User: The target is a globin domain-containing protein from Alphaproteobacteria.

Target sequence: MSAVETTINPIEECLERIAEIHGDPTDLVYQRLFAKHPEMRELFLLDRDNSVKGNMLAQVIECFLDFTGDKHYATSLIATEKINHDQIGVPPETFETFFITVVETFREILGEHWTDHDERTWTNLIADLSKAVAQQ

Starting minibinder, 69 residues: QRTRERSPGGRSDKVVRFLNAMFDKAVRKMQRRLERMLADDSVSEEEKQAFLAQLLAFKAQNAPRRARQ

In silico complex, binder last:
Amino acid sequence: MSAVETTINPIEECLERIAEIHGDPTDLVYQRLFAKHPEMRELFLLDRDNSVKGNMLAQVIECFLDFTGDKHYATSLIATEKINHDQIGVPPETFETFFITVVETFREILGEHWTDHDERTWTNLIADLSKAVAQQ
Amino acid sequence: QRTRERSPGGRSDKVVRFLNAMFDKAVRKMQRRLERMLADDSVSEEEKQAFLAQLLAFKAQNAPRRARQ
């Protein structure tokens, strides 16, 4: 165990640094999302006070944390949100687009403090989560 | 090295506080939106009830994490 950096959850450790350096990343995440994917603004037309945006990001971060462990919450959330997205015609690749945008934002926040370990950790997490979404 | 306190689910206290702050902010925004909807006659009763249900579900979803604070 001591030869592997798994005694401290690296997702948690990275989130601690995000919280210290910037705090709530919600505004930056959605600024990046809409800059790269302006068509996604239509999904949030009724969310003028950003309440849905803040709620969704917090749920995604919770999902990231749970997916490093027993995955019970993450699996339930993905299943529920796929049904909701299918009902309104949102493509399933939207999950991955959002996940990637969050990680890109965290990388930007940390800047030179983003490590090779962070890159591997988050890349692996996104790949595994995206496979789980596809298999639902 | 200082030992970090961890919540019963194995998460660091700093991360729990970070998530709780995000959730609390979202709840406050949703509560303000509900207040505006209730005062707006152009919003249907069905829309008002749907949003209230969303707010209550969101708060219930997060109650166990909030209890650890």

What is the site like?

Reply: It is largely helical, with acidic target residues such as E12, E16 and E62 alongside nonpolar ones such as L15, A58 and I61. All structures and binding outcomes here are predictions from modelling, not measurements. Each variant is compared with the reference, the best design so far.

User: Does F58M, in the binder's second helix, make a better binder?

Reply: Yes, it is predicted to bind better, and becomes the reference. Both side chains rest against target N55, while binder S12 gains contacts with target E12 and E16. Flexible methionine may let the binder settle more comfortably.

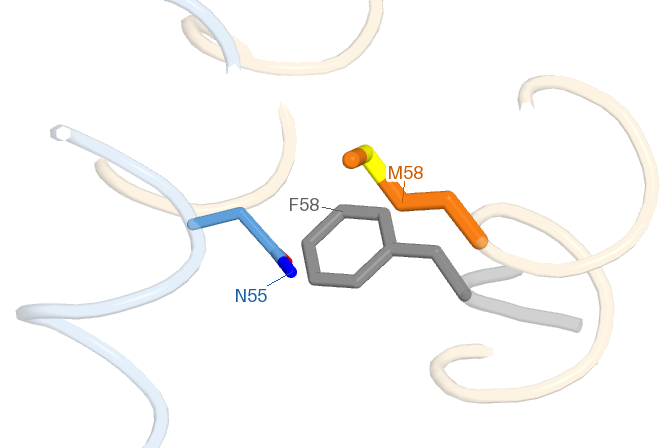
F58M beside target N55, with the old side chain gray, the new one orange and target residues blue. These views use one predicted model apiece and draw its polar contacts as dashes; some don't hold up in repeat predictions, and the text doesn't count them.

User: Should I prioritize F23W, in the first helix?

Reply: There is no particular reason to; predicted binding is about unchanged. Phenylalanine touches target N55, A58 and Q59, whereas tryptophan keeps only N55. The larger ring seems to add nothing, and the reference stays.

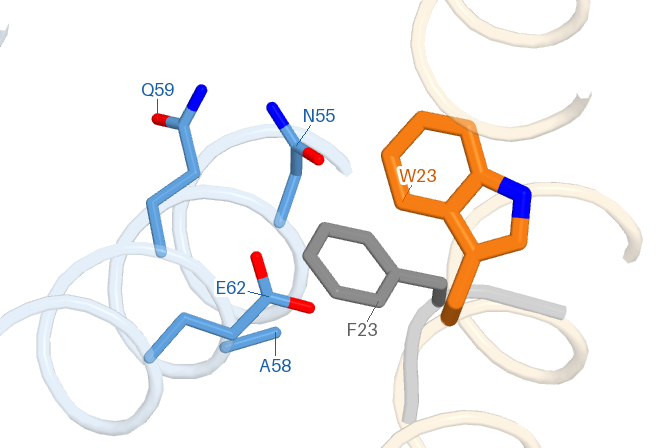
F23W with target N55, A58, Q59 and E62.

User: Is the binder improved by F18M, also in the first helix?

Reply: It appears not; the prediction hardly changes. Methionine keeps target A19 and G23 and trades P25 for D24, suggesting that another nonpolar side chain can replace the ring.

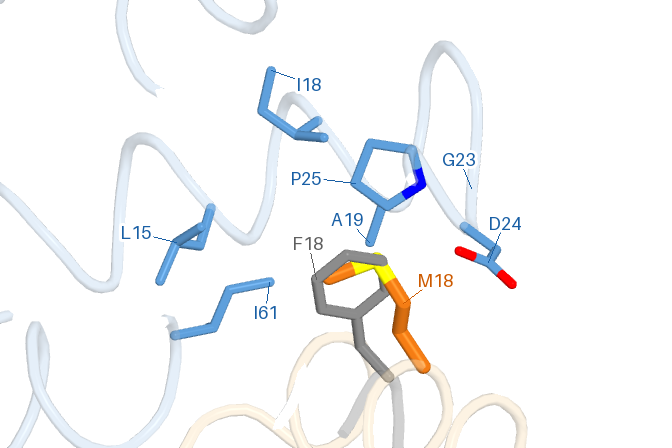
F18M with target A19, G23, D24 and P25.

User: Is complex formation favoured or disfavoured by F23I?

Reply: Neither, as modelled. Isoleucine retains only target A58, while binder A26 and K29 gain contacts with target S51 and D49 respectively, perhaps compensating.

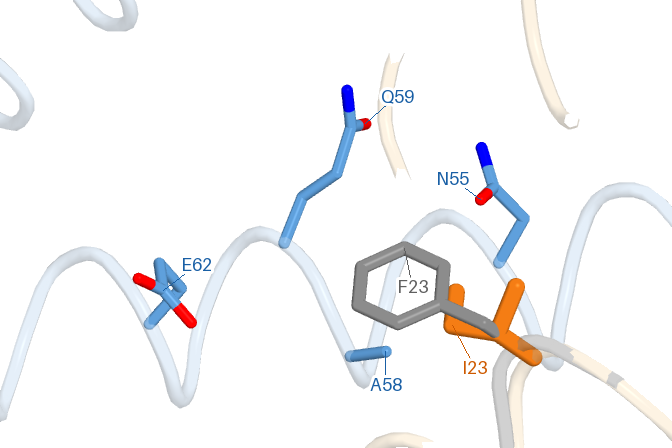
F23I with target N55, A58, Q59 and E62.

User: How would you rate F23N/K29R?

Reply: Harmful to predicted binding. In the first helix, N23 replaces the ring's packing with a hydrogen bond to target N55, and R29 keeps target S51 while bonding to N50's backbone. Lost nonpolar packing may outweigh these bonds, but neither swap is isolated.

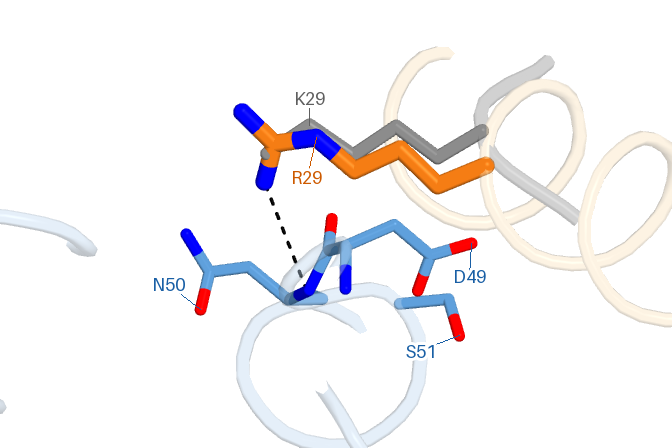
K29R with target D49, N50 and S51.

User: Does R65I, in the second helix, compromise recognition of the target?

Reply: No, predicted recognition improves greatly, and R65I joins F58M in the reference. Arginine forms a salt bridge with target E62; isoleucine instead lies against E62 and Y73. Binder L19, A26 and K29 also gain contacts. Covering the tyrosine with a nonpolar group may be worth more than the charge pair.

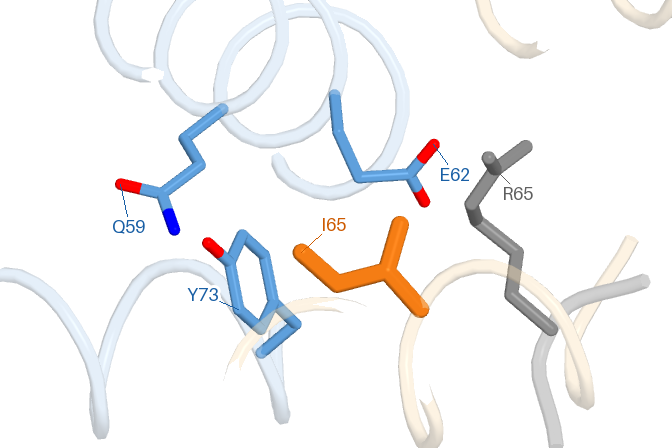
R65I with target Q59, E62 and Y73.

User: Is the R33M version a better binder than the reference?

Reply: No, it is predicted to be poorer. This first-helix arginine sits near the like-charged target R48, and methionine removes that pairing while touching target D49. That sounds helpful, so the contacts don't explain the result.

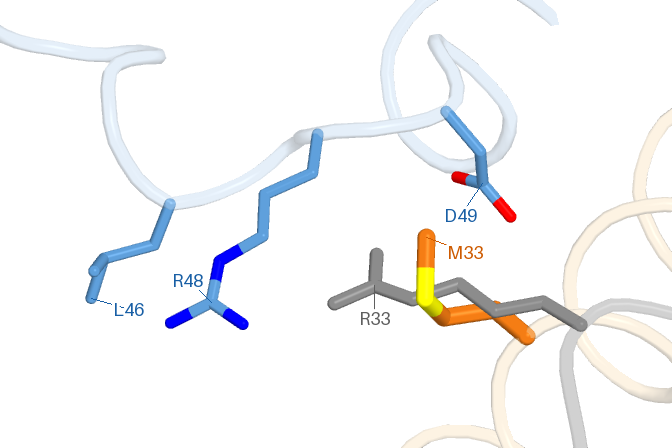
R33M with target L46, R48 and D49.

User: Should M22I be a priority?

Reply: No, expected binding falls sharply. From the first helix, M22 spans target D24, P25, L57, A58 and I61. Isoleucine reaches only D24, P25 and G54, and binder F23 loses its packing. The shorter, branched chain probably cannot reach the nonpolar patch.

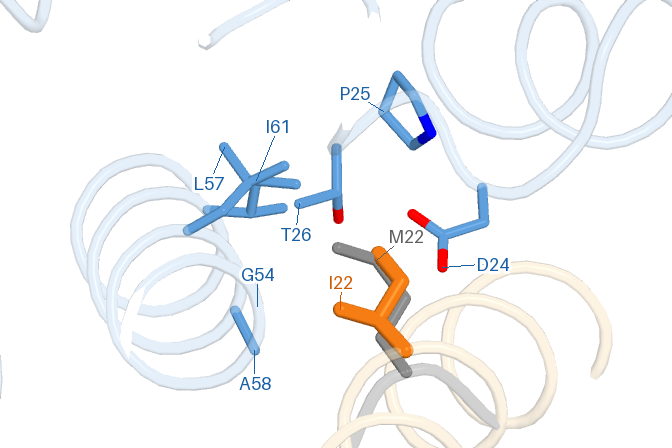
M22I with target D24, P25, G54, L57, A58 and I61.

User: Does K14M/F18Y improve the binder?

Reply: It appears not; modelled binding is far worse. In the first helix, M14 touches target E16 and E20 but loses lysine's salt bridge to E20. Y18 keeps the ring's contacts and adds a hydrogen bond to target G23's backbone. The lost charge, the added hydroxyl or both could be responsible.

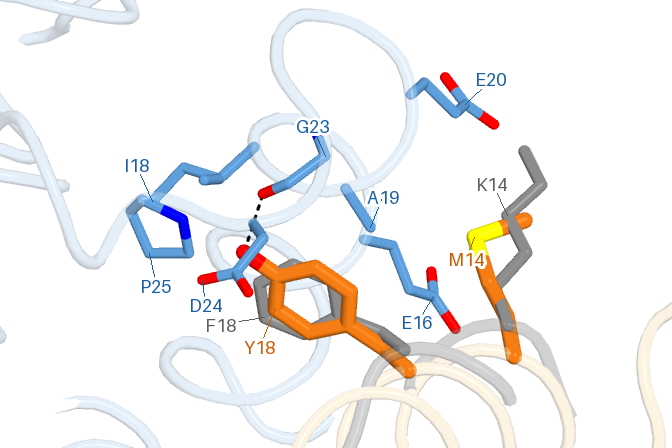
K14M/F18Y with target E16, A19, E20, G23 and P25.

User: Does A26T favour or disfavour the complex?

Reply: It strongly disfavours it, by prediction. This first-helix alanine fits against target S51 and N55. Threonine meets G54 instead, and binder L19, M22 and F23 each lose some packing, suggesting too little room for a branched side chain.

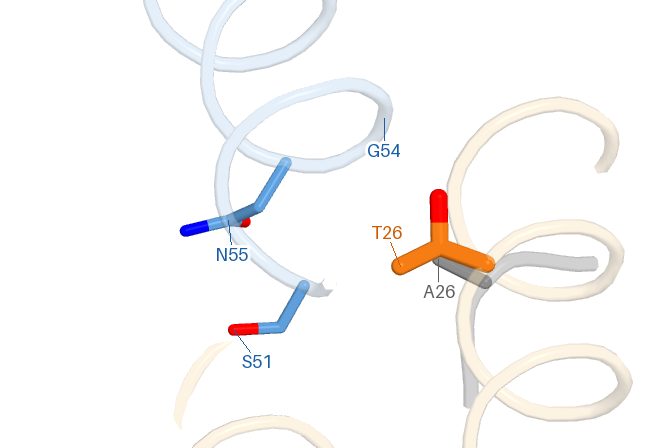
A26T with target S51, G54 and N55.

User: Rate N62Y, in the binder's second helix.

Reply: Very harmful, according to the prediction. Asparagine hydrogen-bonds to target N55, whereas tyrosine finds no lasting contact, and binder L19 and F23 lose packing. A compact polar group seems to fit better.

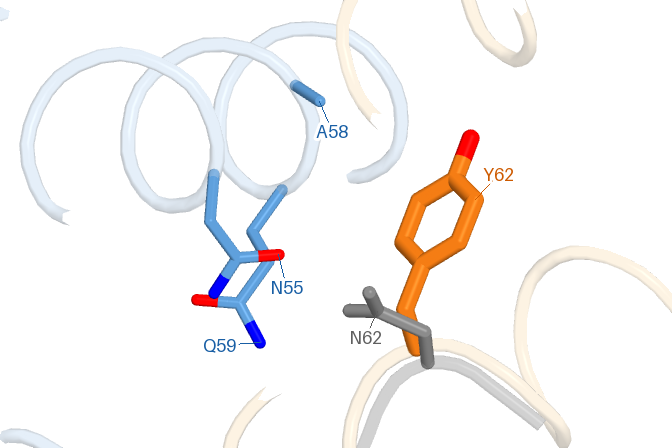
N62Y with target N55, A58 and Q59.

User: Is recognition compromised by S12D, in the binder's N-terminal loop?

Reply: Yes, severely, as modelled. Serine hydrogen-bonds to target E16 and has a backbone hydrogen bond with E12. Aspartate only grazes those glutamates, probably through charge repulsion, and neighbouring binder R11 loses its salt bridge.

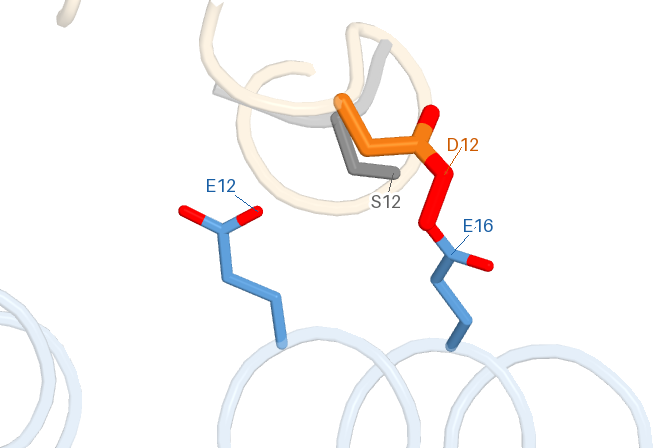
S12D with target E12 and E16.

User: Does the I65N version bind better than the reference?

Reply: No, its predicted binding is much poorer. Isoleucine covers target E62 and Y73, while asparagine scarcely reaches E62. As with arginine, a polar side chain seems less suited to this surface.

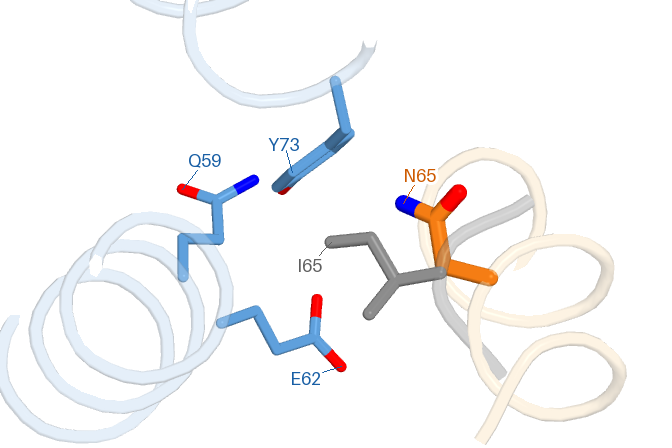
I65N with target Q59, E62 and Y73.

User: Should I prioritize F18H/M30Y when choosing binders to make?

Reply: No, computed binding drops steeply. In the reference's first helix, F18 contacts target A19, G23 and P25, and M30 contacts S51. The variant cannot be placed reliably on the target, so contacts cannot show which swap matters.

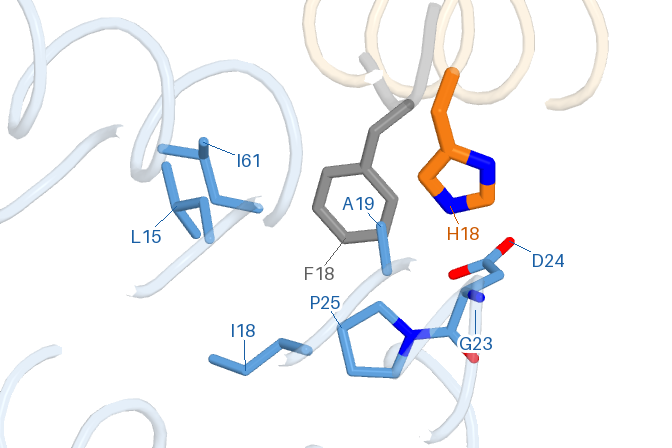
F18H with target A19, G23, D24 and P25.

User: Is F18R/F23H an improvement?

Reply: It appears not; predicted binding worsens greatly. Both phenylalanines normally lie against the target, and making them polar may undermine that face. The variant's position is too uncertain to assign new contacts.

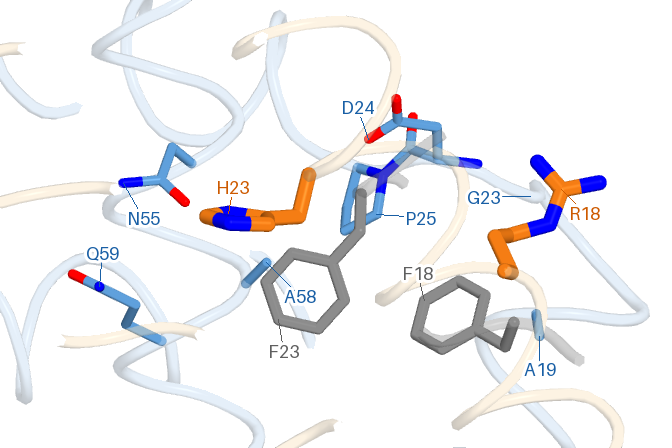
F18R/F23H with target A19, G23, P25, N55, A58 and Q59.

User: Is complex formation favoured or disfavoured by R11K, in the N-terminal loop?

Reply: Strongly disfavoured, in the prediction. Arginine pairs with target E62 and leans on L65; lysine merely brushes E12. Binder I65 also loses target Y73. Charge alone seems insufficient without arginine's reach and broad hydrogen-bonding tip.

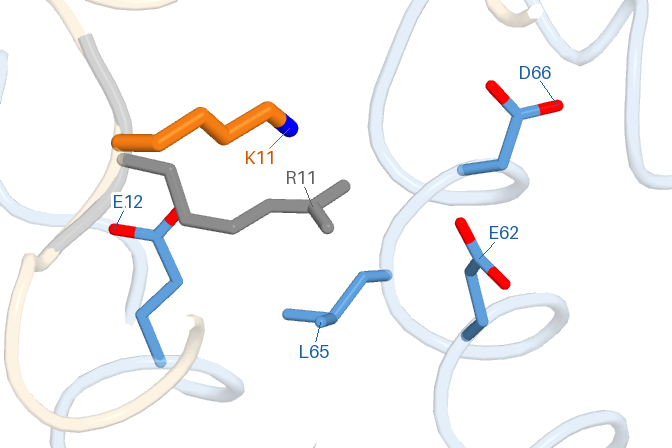
R11K with target E12, E62, L65 and D66.

User: How does F18N rate?

Reply: Very harmful to expected binding. Asparagine keeps target A19 and G23 and bonds to G23's backbone, but loses P25. Methionine also gives up P25 and is tolerated, so the likelier cause is lost nonpolar bulk.

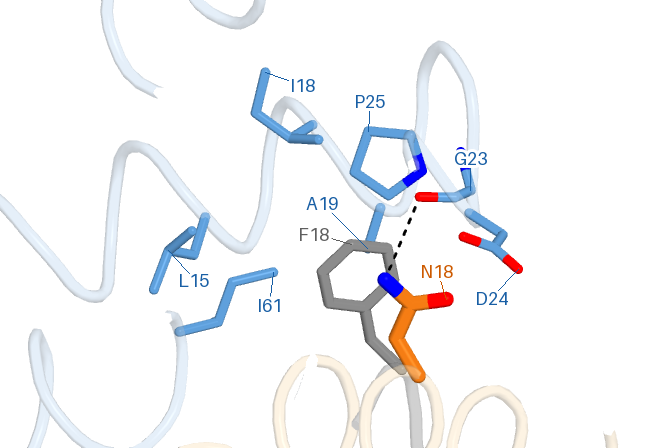
F18N with target A19, G23, D24 and P25.

User: Does F23L/F51A compromise recognition?

Reply: No, predicted recognition improves, and this becomes the reference. Leucine keeps target A58 but releases N55 and Q59, while binder position 51, in the second helix, makes no persistent target contact either way. Binder V15 gains target L65, L19 gains E62, and R33 forms a salt bridge with D49. The binder may seat itself differently, but neither swap can take the credit alone.

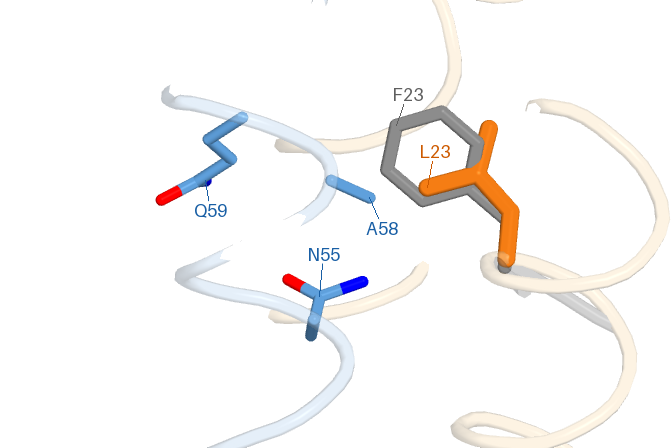
F23L with target N55, A58 and Q59.

User: Which design is best overall?

Reply: The one carrying F23L/F51A/F58M/R65I, which is predicted to bind far better than the start and has a confidently modelled interface.

Its sequence: QRTRERSPGGRSDKVVRFLNAMLDKAVRKMQRRLERMLADDSVSEEEKQAALAQLLAMKAQNAPIRARQ

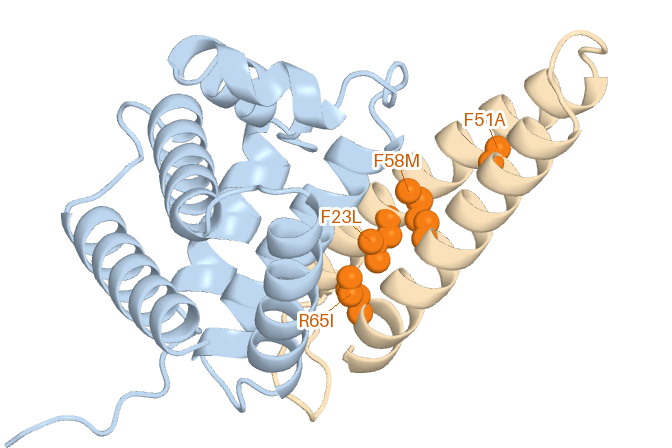
The final complex, with the target pale blue, the binder pale orange and side chains that differ from the start as orange spheres.

User: What does this target want from a binder?

Reply: The predictions favour a nonpolar centre on the binder's first helix: phenylalanine or methionine at 18, long M22 reaching target L57, A58 and I61, a hydrophobic residue at 23, and small A26. On the second helix, they favour M58 and the hydrogen-bonding N62 beside target N55, and I65 against target Y73. Binder L23 and A51 are supported only as a pair.

Around that centre, they favour polar partners for the target's acids: binder R11 for E62, S12 for E12 and E16, R33 for D49, and possibly K14 for E20. They argue against negative charge at binder position 12, lysine at 11, asparagine at 18 or 65, β-branched side chains at 22 or 26, methionine at 33 and a bulky ring at 62.